Biochemist: The target is a DUF4440 domain-containing protein from Paenibacillus.

Target sequence: MVADERDIVAYFYQSLNNGDYVTAYSLLGSEWQSGISYEDFRAGYLNTGYIMLGSPTLEEEDDGALVSVDITAEERRKSDTVYQGYRMSYTVGYENGEIKILHGKGKKI

Starting minibinder sequence: DIKEKIEEVVEEAEDFLDEVEEDEEFSAIIYLSLINGLISLANIDDISDEDKEKYKNLIKRFLEVAKKQ

Structure prediction before any mutation:
Amino acid sequence: MVADERDIVAYFYQSLNNGDYVTAYSLLGSEWQSGISYEDFRAGYLNTGYIMLGSPTLEEEDDGALVSVDITAEERRKSDTVYQGYRMSYTVGYENGEIKILHGKGKKI
Amino acid sequence: DIKEKIEEVVEEAEDFLDEVEEDEEFSAIIYLSLINGLISLANIDDISDEDKEKYKNLIKRFLEVAKKQ
Repeated sequence: MVADERDIVAYFYQSLNNGDYVTAYSLLGSEWQSGISYEDFRAGYLNTGYIMLGSPTLEEEDDGALVSVDITAEERRKSDTVYQGYRMSYTVGYENGEIKILHGKGKKI
Repeated sequence: DIKEKIEEVVEEAEDFLDEVEEDEEFSAIIYLSLINGLISLANIDDISDEDKEKYKNLIKRFLEVAKKQ
């Protein structure tokens, strides 16, 4: 059961952490999916390890919800593994009665 | 201003491509967010055909770069 929009973002990362890229991809809105295939989506995470989530915050917007969260991703490099922080913002809304992540923006921190 | 936000997405996308092409490390997190932005730009109402083609070409380059990882 998903309590609110923050839970969808957490579920997205939990799915990635479990290697369940099918579920993670399914949470993306149809516009996002129209531009990137499942295979290309999954391939992007080949060198990404565990992702640690901070505490997400929720702001209701006119046409959805804005979820903000800081994350730290374990990233495999050529010679070592680093932990890279990101500040993320996601727009979460509904498509055909299903809650989806519609847009995402992030920057390194 | 919406034009400034568009220019920021395009500039960030081009910078990302340059960094990866110069053998910098590939960030899946930044990649996914930038390609989402480009997809949104390509779907803007009343967008010129020239601009739409520009955004679609950037998306194509993103997909090509990801396949090399």

Structural biologist: The structures and effects we discuss are predictions from a structural model, plausible but untested by experiment.

Biochemist: Is the p.Leu32Asn + p.Ile39Leu design a better binder than the starting sequence?

Structural biologist: No, it's predicted to be far poorer. In the binder's second helix, Leu32 rests against target Trp32 and Phe41, and Ile39 against target Glu31, Trp32 and Gly35. The mutant has no reliable placement. A polar amide probably suits that aromatic patch badly, but either mutation could be responsible.

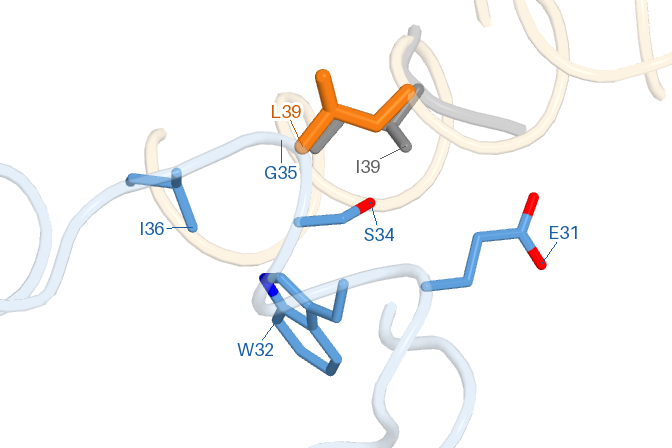
Binder p.Ile39Leu near target Glu31, Trp32 and Gly35, with the old side chain gray, the new one orange and target residues blue. Dashes in these pictures mark polar contacts in a single prediction; some don't hold up in repeat predictions, and the text doesn't count them.

Biochemist: Does p.Asn36Gln + p.Ile39Leu weaken binding?

Structural biologist: Yes, the model says it does, severely, and it finds no convincing complex. Binder Asn36 lies against target Trp32 and His103 and hydrogen-bonds to the backbone of target Gly104. Glutamine may be too long for that arrangement, though Leu39 is again a suspect.

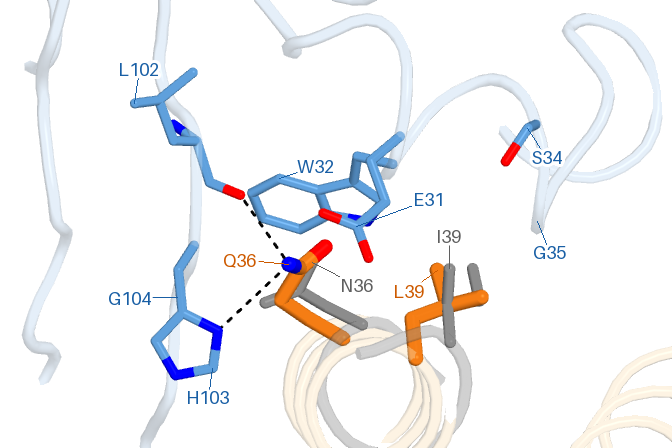
Binder p.Asn36Gln + p.Ile39Leu beside target Glu31, Trp32, His103 and Gly104.

Biochemist: If the parent sequence, our best so far, acquires p.Ile30Asp + p.Ser40Lys, which way would binding move?

Structural biologist: Sharply downward, most likely. Binder Ile30 leans on target Tyr86, Lys107 and Lys108, while binder Ser40 hydrogen-bonds to target Glu31 and His103. The new charges look complementary, yet no dependable binding mode emerges. Nonpolar packing and a short polar side chain may matter more here than charge.

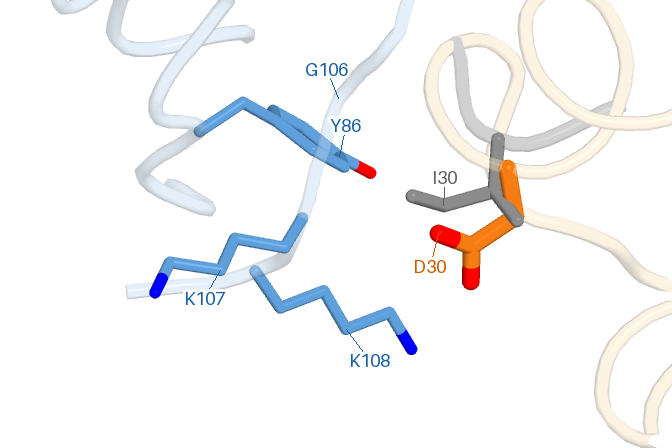
Binder p.Ile30Asp, laid onto the earlier design's pose, near target Tyr86, Lys107 and Lys108.

Biochemist: Evaluate p.Glu25Leu: better binder, worse binder, or equivalent?

Structural biologist: Worse, by prediction. Either side chain in this binder loop touches target Arg77, but leucine gives up the negative charge, which plausibly suits an arginine neighbor. Farther off, binder Ser40 loses its hydrogen bond to target Glu31.

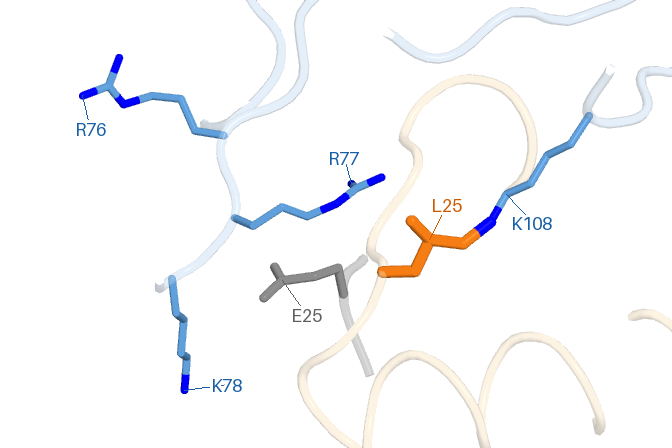
Binder p.Glu25Leu beside target Arg77 and Lys78.

Biochemist: Claim: the p.Leu32Met design binds better than the parent sequence. Agree or disagree?

Structural biologist: Agree, it's predicted to bind far better, and it becomes the parent sequence. Methionine keeps leucine's contacts with target Trp32 and Phe41 and also reaches target Tyr45. Its longer, flexible, sulfur-containing chain probably fits among the aromatic rings more fully. Binder Ser33 also gains a hydrogen bond to the backbone of target Gly106.

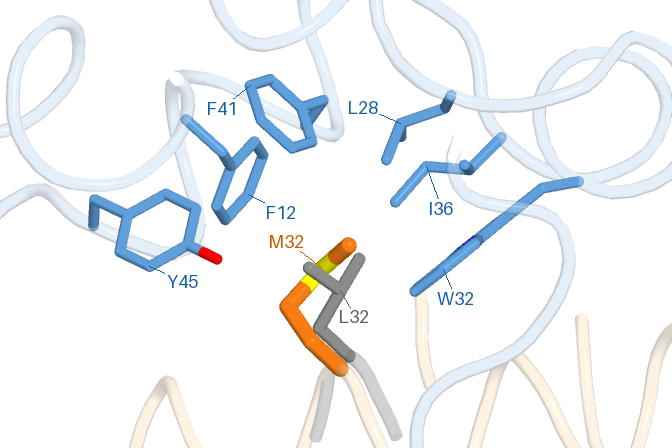
Binder p.Leu32Met among target Trp32, Phe41 and Tyr45.

Biochemist: Does p.Ile30Ala make a better binder than this new parent sequence?

Structural biologist: No, a much poorer one in the model. Isoleucine spans target Tyr86, Lys107 and Lys108, whereas alanine only grazes the tyrosine. The ring and the lysines' hydrocarbon stems seem to need more nonpolar surface than a methyl group offers.

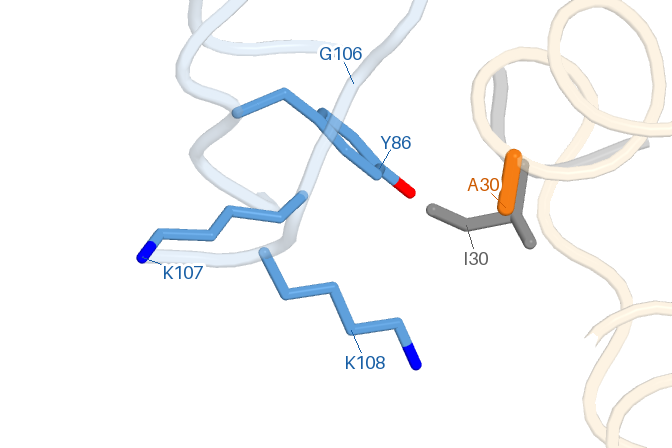
Binder p.Ile30Ala near target Tyr86, Lys107 and Lys108.

Biochemist: Is binding weakened by p.Ala28Ser + p.Asn36Phe?

Structural biologist: Yes, that's the prediction. Binder residue 28 trades packing on target Tyr45 for hydrogen bonds to target Thr48 and the Gly44 backbone. Binder Phe36 nestles against target Leu28, Trp32 and Phe41, but abandons His103 and the Gly104 hydrogen bond. Binder Met32 also loses target Trp32, so the new ring may be competing for its space. The mutations' separate effects are unknown.

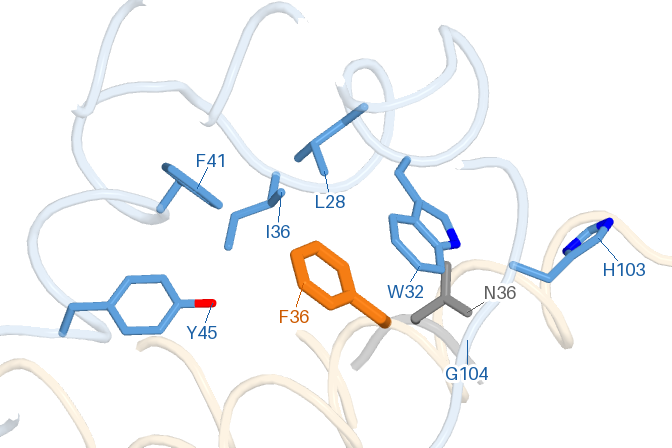
Binder p.Asn36Phe among target Leu28, Trp32, Phe41, His103 and Gly104.

Biochemist: Suppose the parent sequence gains p.Asp23Trp + p.Ile30Ala. Where does binding go?

Structural biologist: Steeply down, most likely, with no trustworthy pose. Asp23, in the binder's first helix, forms a salt bridge with target Lys78 that tryptophan cannot make. Still, Ala30 is very damaging alone and could account for the result.

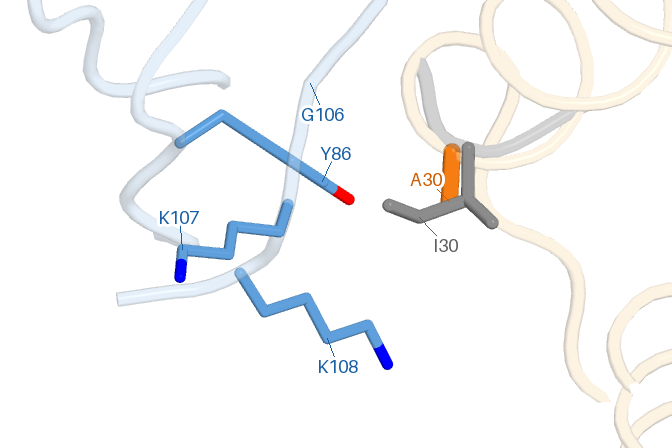
Binder p.Ile30Ala with target Tyr86, Gly106, Lys107 and Lys108.

Biochemist: How does p.Ile30Ala + p.Ile39Leu compare: better, worse, or equivalent?

Structural biologist: Far worse, computationally, and again the binder can't be placed with confidence. Shortening binder Ile30 presumably sacrifices its packing around target Tyr86. Leu39 changes the branching beside target Trp32, but it has only appeared with other mutations, so its own cost is unclear.

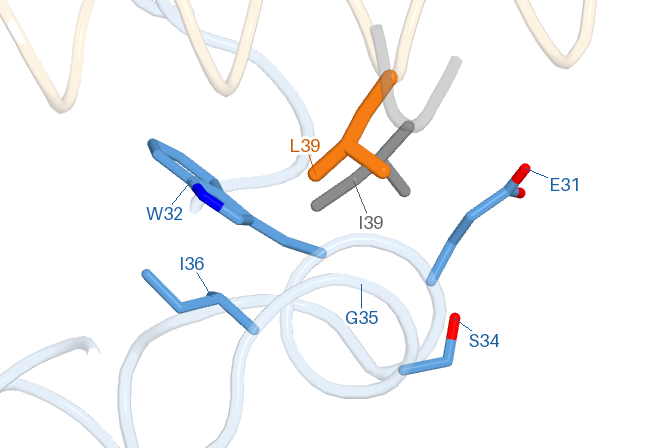
Binder p.Ile39Leu next to target Glu31, Trp32 and Gly35.

Biochemist: My claim is that p.Asp23Trp alone improves on the parent sequence. Do you agree?

Structural biologist: I disagree; they're predicted to be about equal, so the parent sequence stays. Tryptophan finds no lasting partner, but neighboring binder Glu24 takes over the salt bridge to target Lys78, which may compensate. That also points to Ala30 as the main problem in the earlier pairing.

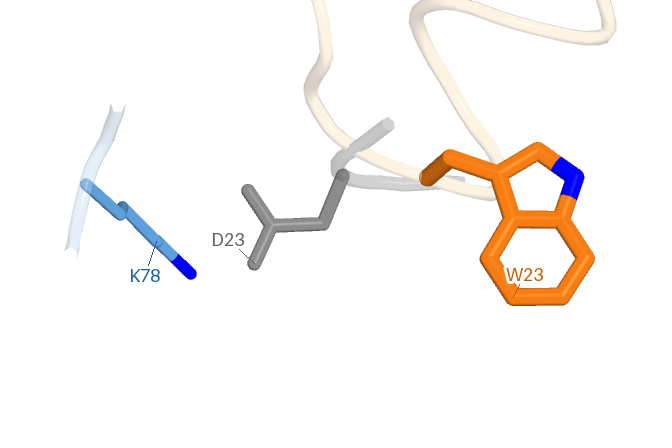
Binder p.Asp23Trp near target Lys78.

Biochemist: Is the p.Ile59Lys + p.Leu63Arg design a better binder than the parent sequence?

Structural biologist: No, it's expected to be poorer. Both sit in the binder's third helix. Residue 59 only skims the target near Gly35, before and after. Leu63 packs against target Ile36 and Asp40, while arginine merely brushes Asp40, without a salt bridge. Lost nonpolar packing is a plausible cause, though binder Ile39, Ser40 and Asn43 lose contacts too.

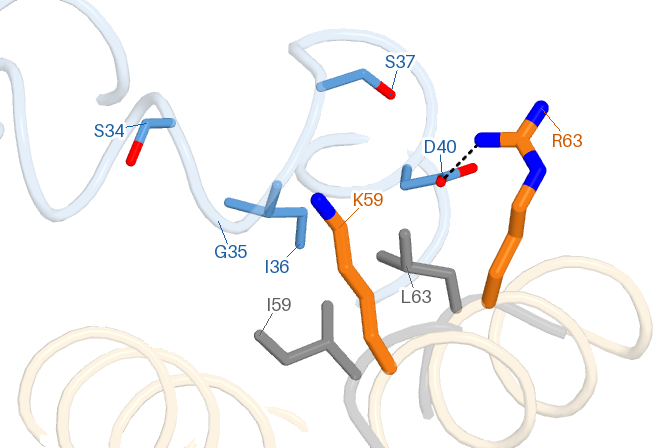
Binder p.Ile59Lys + p.Leu63Arg beside target Ser34, Gly35, Ile36 and Asp40.

Biochemist: Does p.Glu12Ile + p.Ala28Tyr reduce binding?

Structural biologist: Yes, greatly, according to the model. Binder residue 12 has no stable target contact in either form. Binder Tyr28 keeps alanine's contact with target Tyr45, adds Gly44 and hydrogen-bonds to the Phe41 backbone. However, binder Met32 loses target Tyr45. The bulky ring may displace a more valuable contact, though I can't exclude an effect of Ile12.

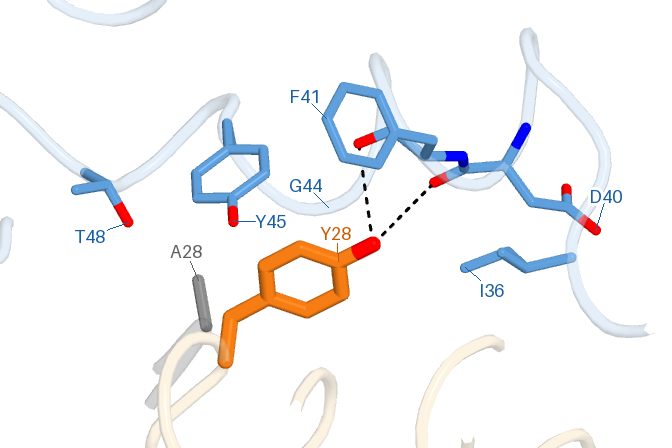
Binder p.Ala28Tyr near target Phe41, Gly44 and Tyr45.

Biochemist: With p.Ser33Tyr + p.Lys67Arg added, which direction would binding take?

Structural biologist: Upward, most likely, and this becomes the parent sequence. Binder Tyr33 retains serine's contact with target Lys105 and the hydrogen bond to the Gly106 backbone, and also packs against that glycine. In the third helix, Lys67 hardly reaches target Asp40, whereas Arg67 forms a salt bridge, perhaps helped by its broad guanidinium group. Either mutation could supply the gain.

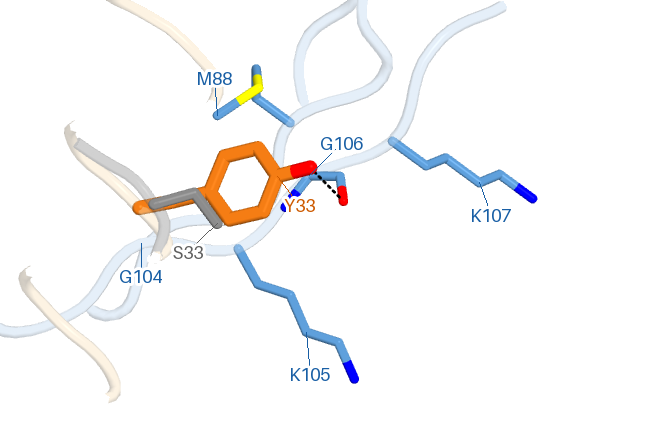
Binder p.Ser33Tyr along target Gly104, Lys105 and Gly106.

Biochemist: Evaluate p.Asn36Ser: better, worse, or equivalent?

Structural biologist: A worse binder, as modelled. Serine preserves the contact with target Trp32 and the hydrogen bond to the Gly104 backbone, but no longer packs against His103. Binder Ser40 also lets go of target Glu31. Asparagine seems to offer the right size as well as polarity.

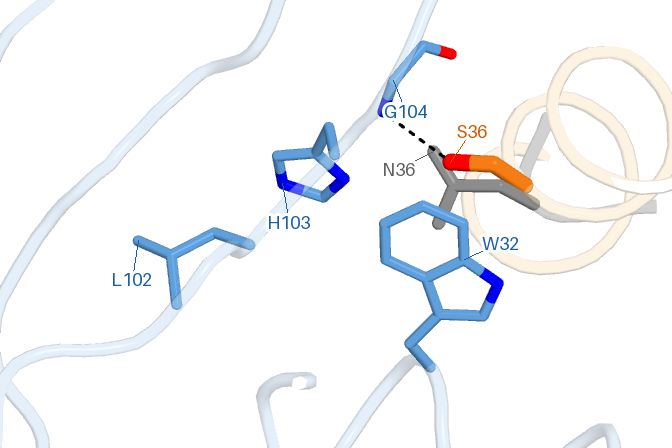
Binder p.Asn36Ser between target Trp32, His103 and Gly104.

Biochemist: Claim: p.Glu25Leu + p.Asn36Ser outperforms the parent sequence. Agree or disagree?

Structural biologist: Disagree; it's predicted to bind far worse. In this parent sequence, binder Glu25 has a salt bridge to target Arg77, which leucine forfeits. Binder Ser36 now hydrogen-bonds to target His103 but still lacks asparagine's packing there, and binder Tyr33 loses its bond to target Gly106. Each mutation is unfavorable alone, so their costs probably accumulate.

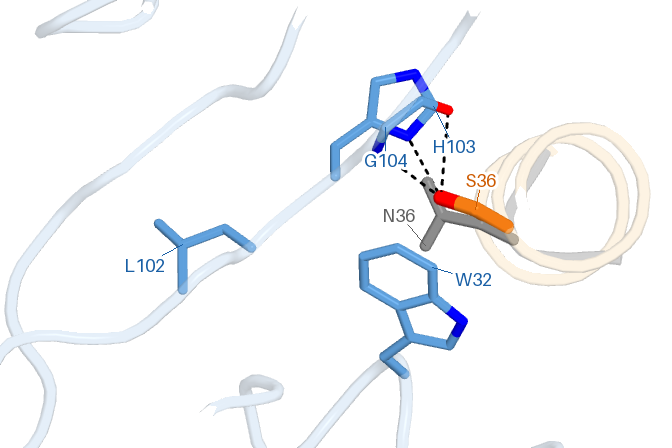
Binder p.Asn36Ser with target Trp32, Leu102, His103 and Gly104.

Biochemist: Is the p.Tyr33Ser + p.Phe62Leu design a better binder than the parent sequence?

Structural biologist: Yes, it's the better predicted binder and is carried forward. Restored binder Ser33 still touches target Lys105 and hydrogen-bonds to the Gly106 backbone, so the ring appears dispensable. Binder residue 62 has no consistent target contact either way, though it might alter how the binder's helices pack. Elsewhere, binder Glu12 gains a salt bridge to target Lys105, and binder Tyr31 engages target Gly44 and the Asp40 backbone. Other contacts are lost, and the changes at the mutated sites don't explain the gain.

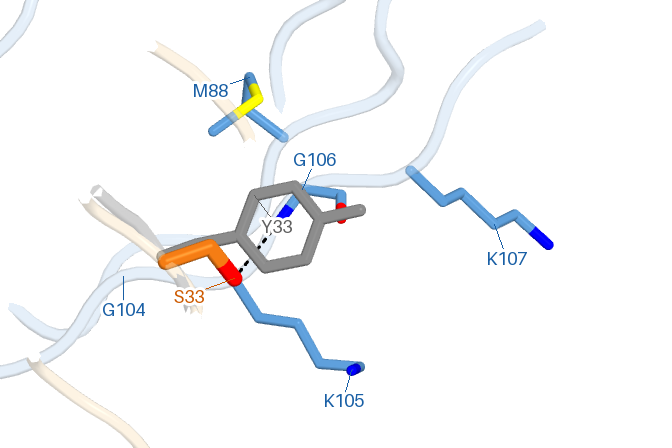
Binder p.Tyr33Ser alongside target Gly104, Lys105 and Gly106.

Biochemist: Does p.Ile35Leu + p.Leu63Val weaken binding?

Structural biologist: Yes, it's expected to. Binder Leu35 keeps target Ile36 but loses Gly35, while the shorter binder Val63 keeps target Asp40 but loses Ile36. Binder Met32 slips off target Ile36 as well. Both mutations are conservative, which suggests this patch is sensitive to side-chain shape and reach.

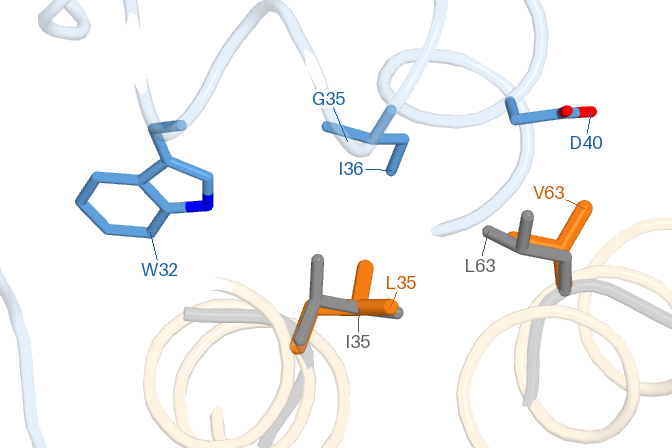
Binder p.Ile35Leu + p.Leu63Val around target Gly35, Ile36 and Asp40.

Biochemist: If the parent sequence picks up p.Ile29Tyr + p.Met32Ala, how would binding shift?

Structural biologist: Far downward, most likely; no credible complex is found. Binder Ile29 sits against target Ile71, Tyr86 and Met88, where tyrosine may be too large. Alanine could hardly replace binder Met32 across target Trp32, Ile36, Phe41 and Tyr45. Crowding, a cavity or both may be at work.

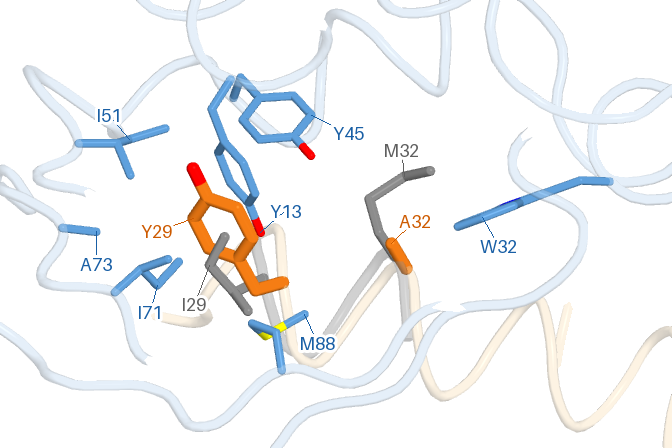
Binder p.Ile29Tyr + p.Met32Ala among target Trp32, Tyr45, Ile71 and Met88.

Biochemist: Evaluate p.Glu19Ala + p.Tyr31Leu: better binder, worse binder, or equivalent?

Structural biologist: Much worse, by prediction. Glu19, in the binder's first helix, forms a salt bridge with target Lys108. Binder Tyr31 packs against target Ile36 and Gly44 and hydrogen-bonds to the Asp40 backbone. Neither replacement holds a target contact, presumably for want of charge in one case, and reach and a hydroxyl in the other. I can't apportion the loss.

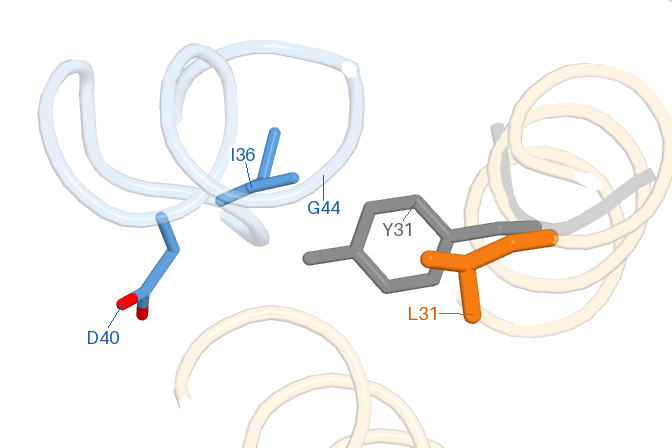
Binder p.Tyr31Leu near target Ile36, Asp40 and Gly44.

Biochemist: Which design is best overall?

Structural biologist: The one carrying p.Leu32Met + p.Phe62Leu + p.Lys67Arg, with binder residue 33 back to serine. It's predicted to bind far better than the start, with a confidently modelled interface.

Final sequence: DIKEKIEEVVEEAEDFLDEVEEDEEFSAIIYMSLINGLISLANIDDISDEDKEKYKNLIKRLLEVARKQ

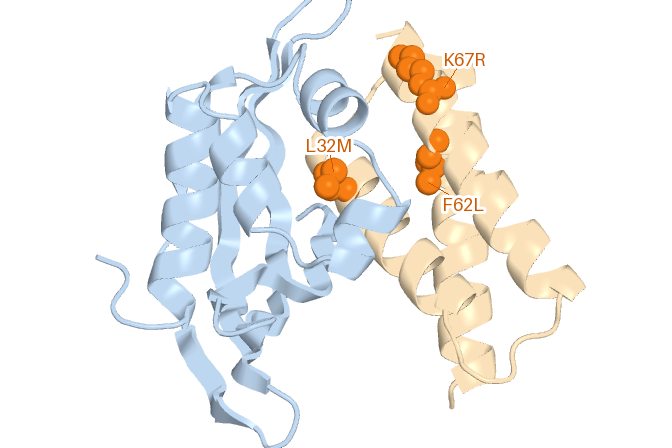
The final complex, with the target pale blue, the binder pale orange and side chains that differ from the start as orange spheres.

Biochemist: So what does this target want from a binder?

Structural biologist: The predictions favor an interface built on the binder's second helix. The clearest preferences, from single mutations, are methionine at 32 among target Trp32, Phe41 and Tyr45, a substantial nonpolar residue such as isoleucine at 30 against target Tyr86, and asparagine at 36 beside target His103 and Gly104.

With less certainty, because the evidence comes from paired mutations, they favor a small binder residue at 28, isoleucine at 29, 35 and 39, tyrosine at 31, serine at 40 and leucine at 63. Serine suffices at 33. Around the edge, they favor complementary charges: binder Glu25 with target Arg77 and, more tentatively, binder Glu19 with target Lys108 and binder Arg67 with target Asp40. Binder position 23 looks tolerant.

They disfavor shrinking the nonpolar anchors or making them polar, replacing binder Asn36, and adding bulky rings that may crowd binder Met32, even when those rings make new contacts of their own.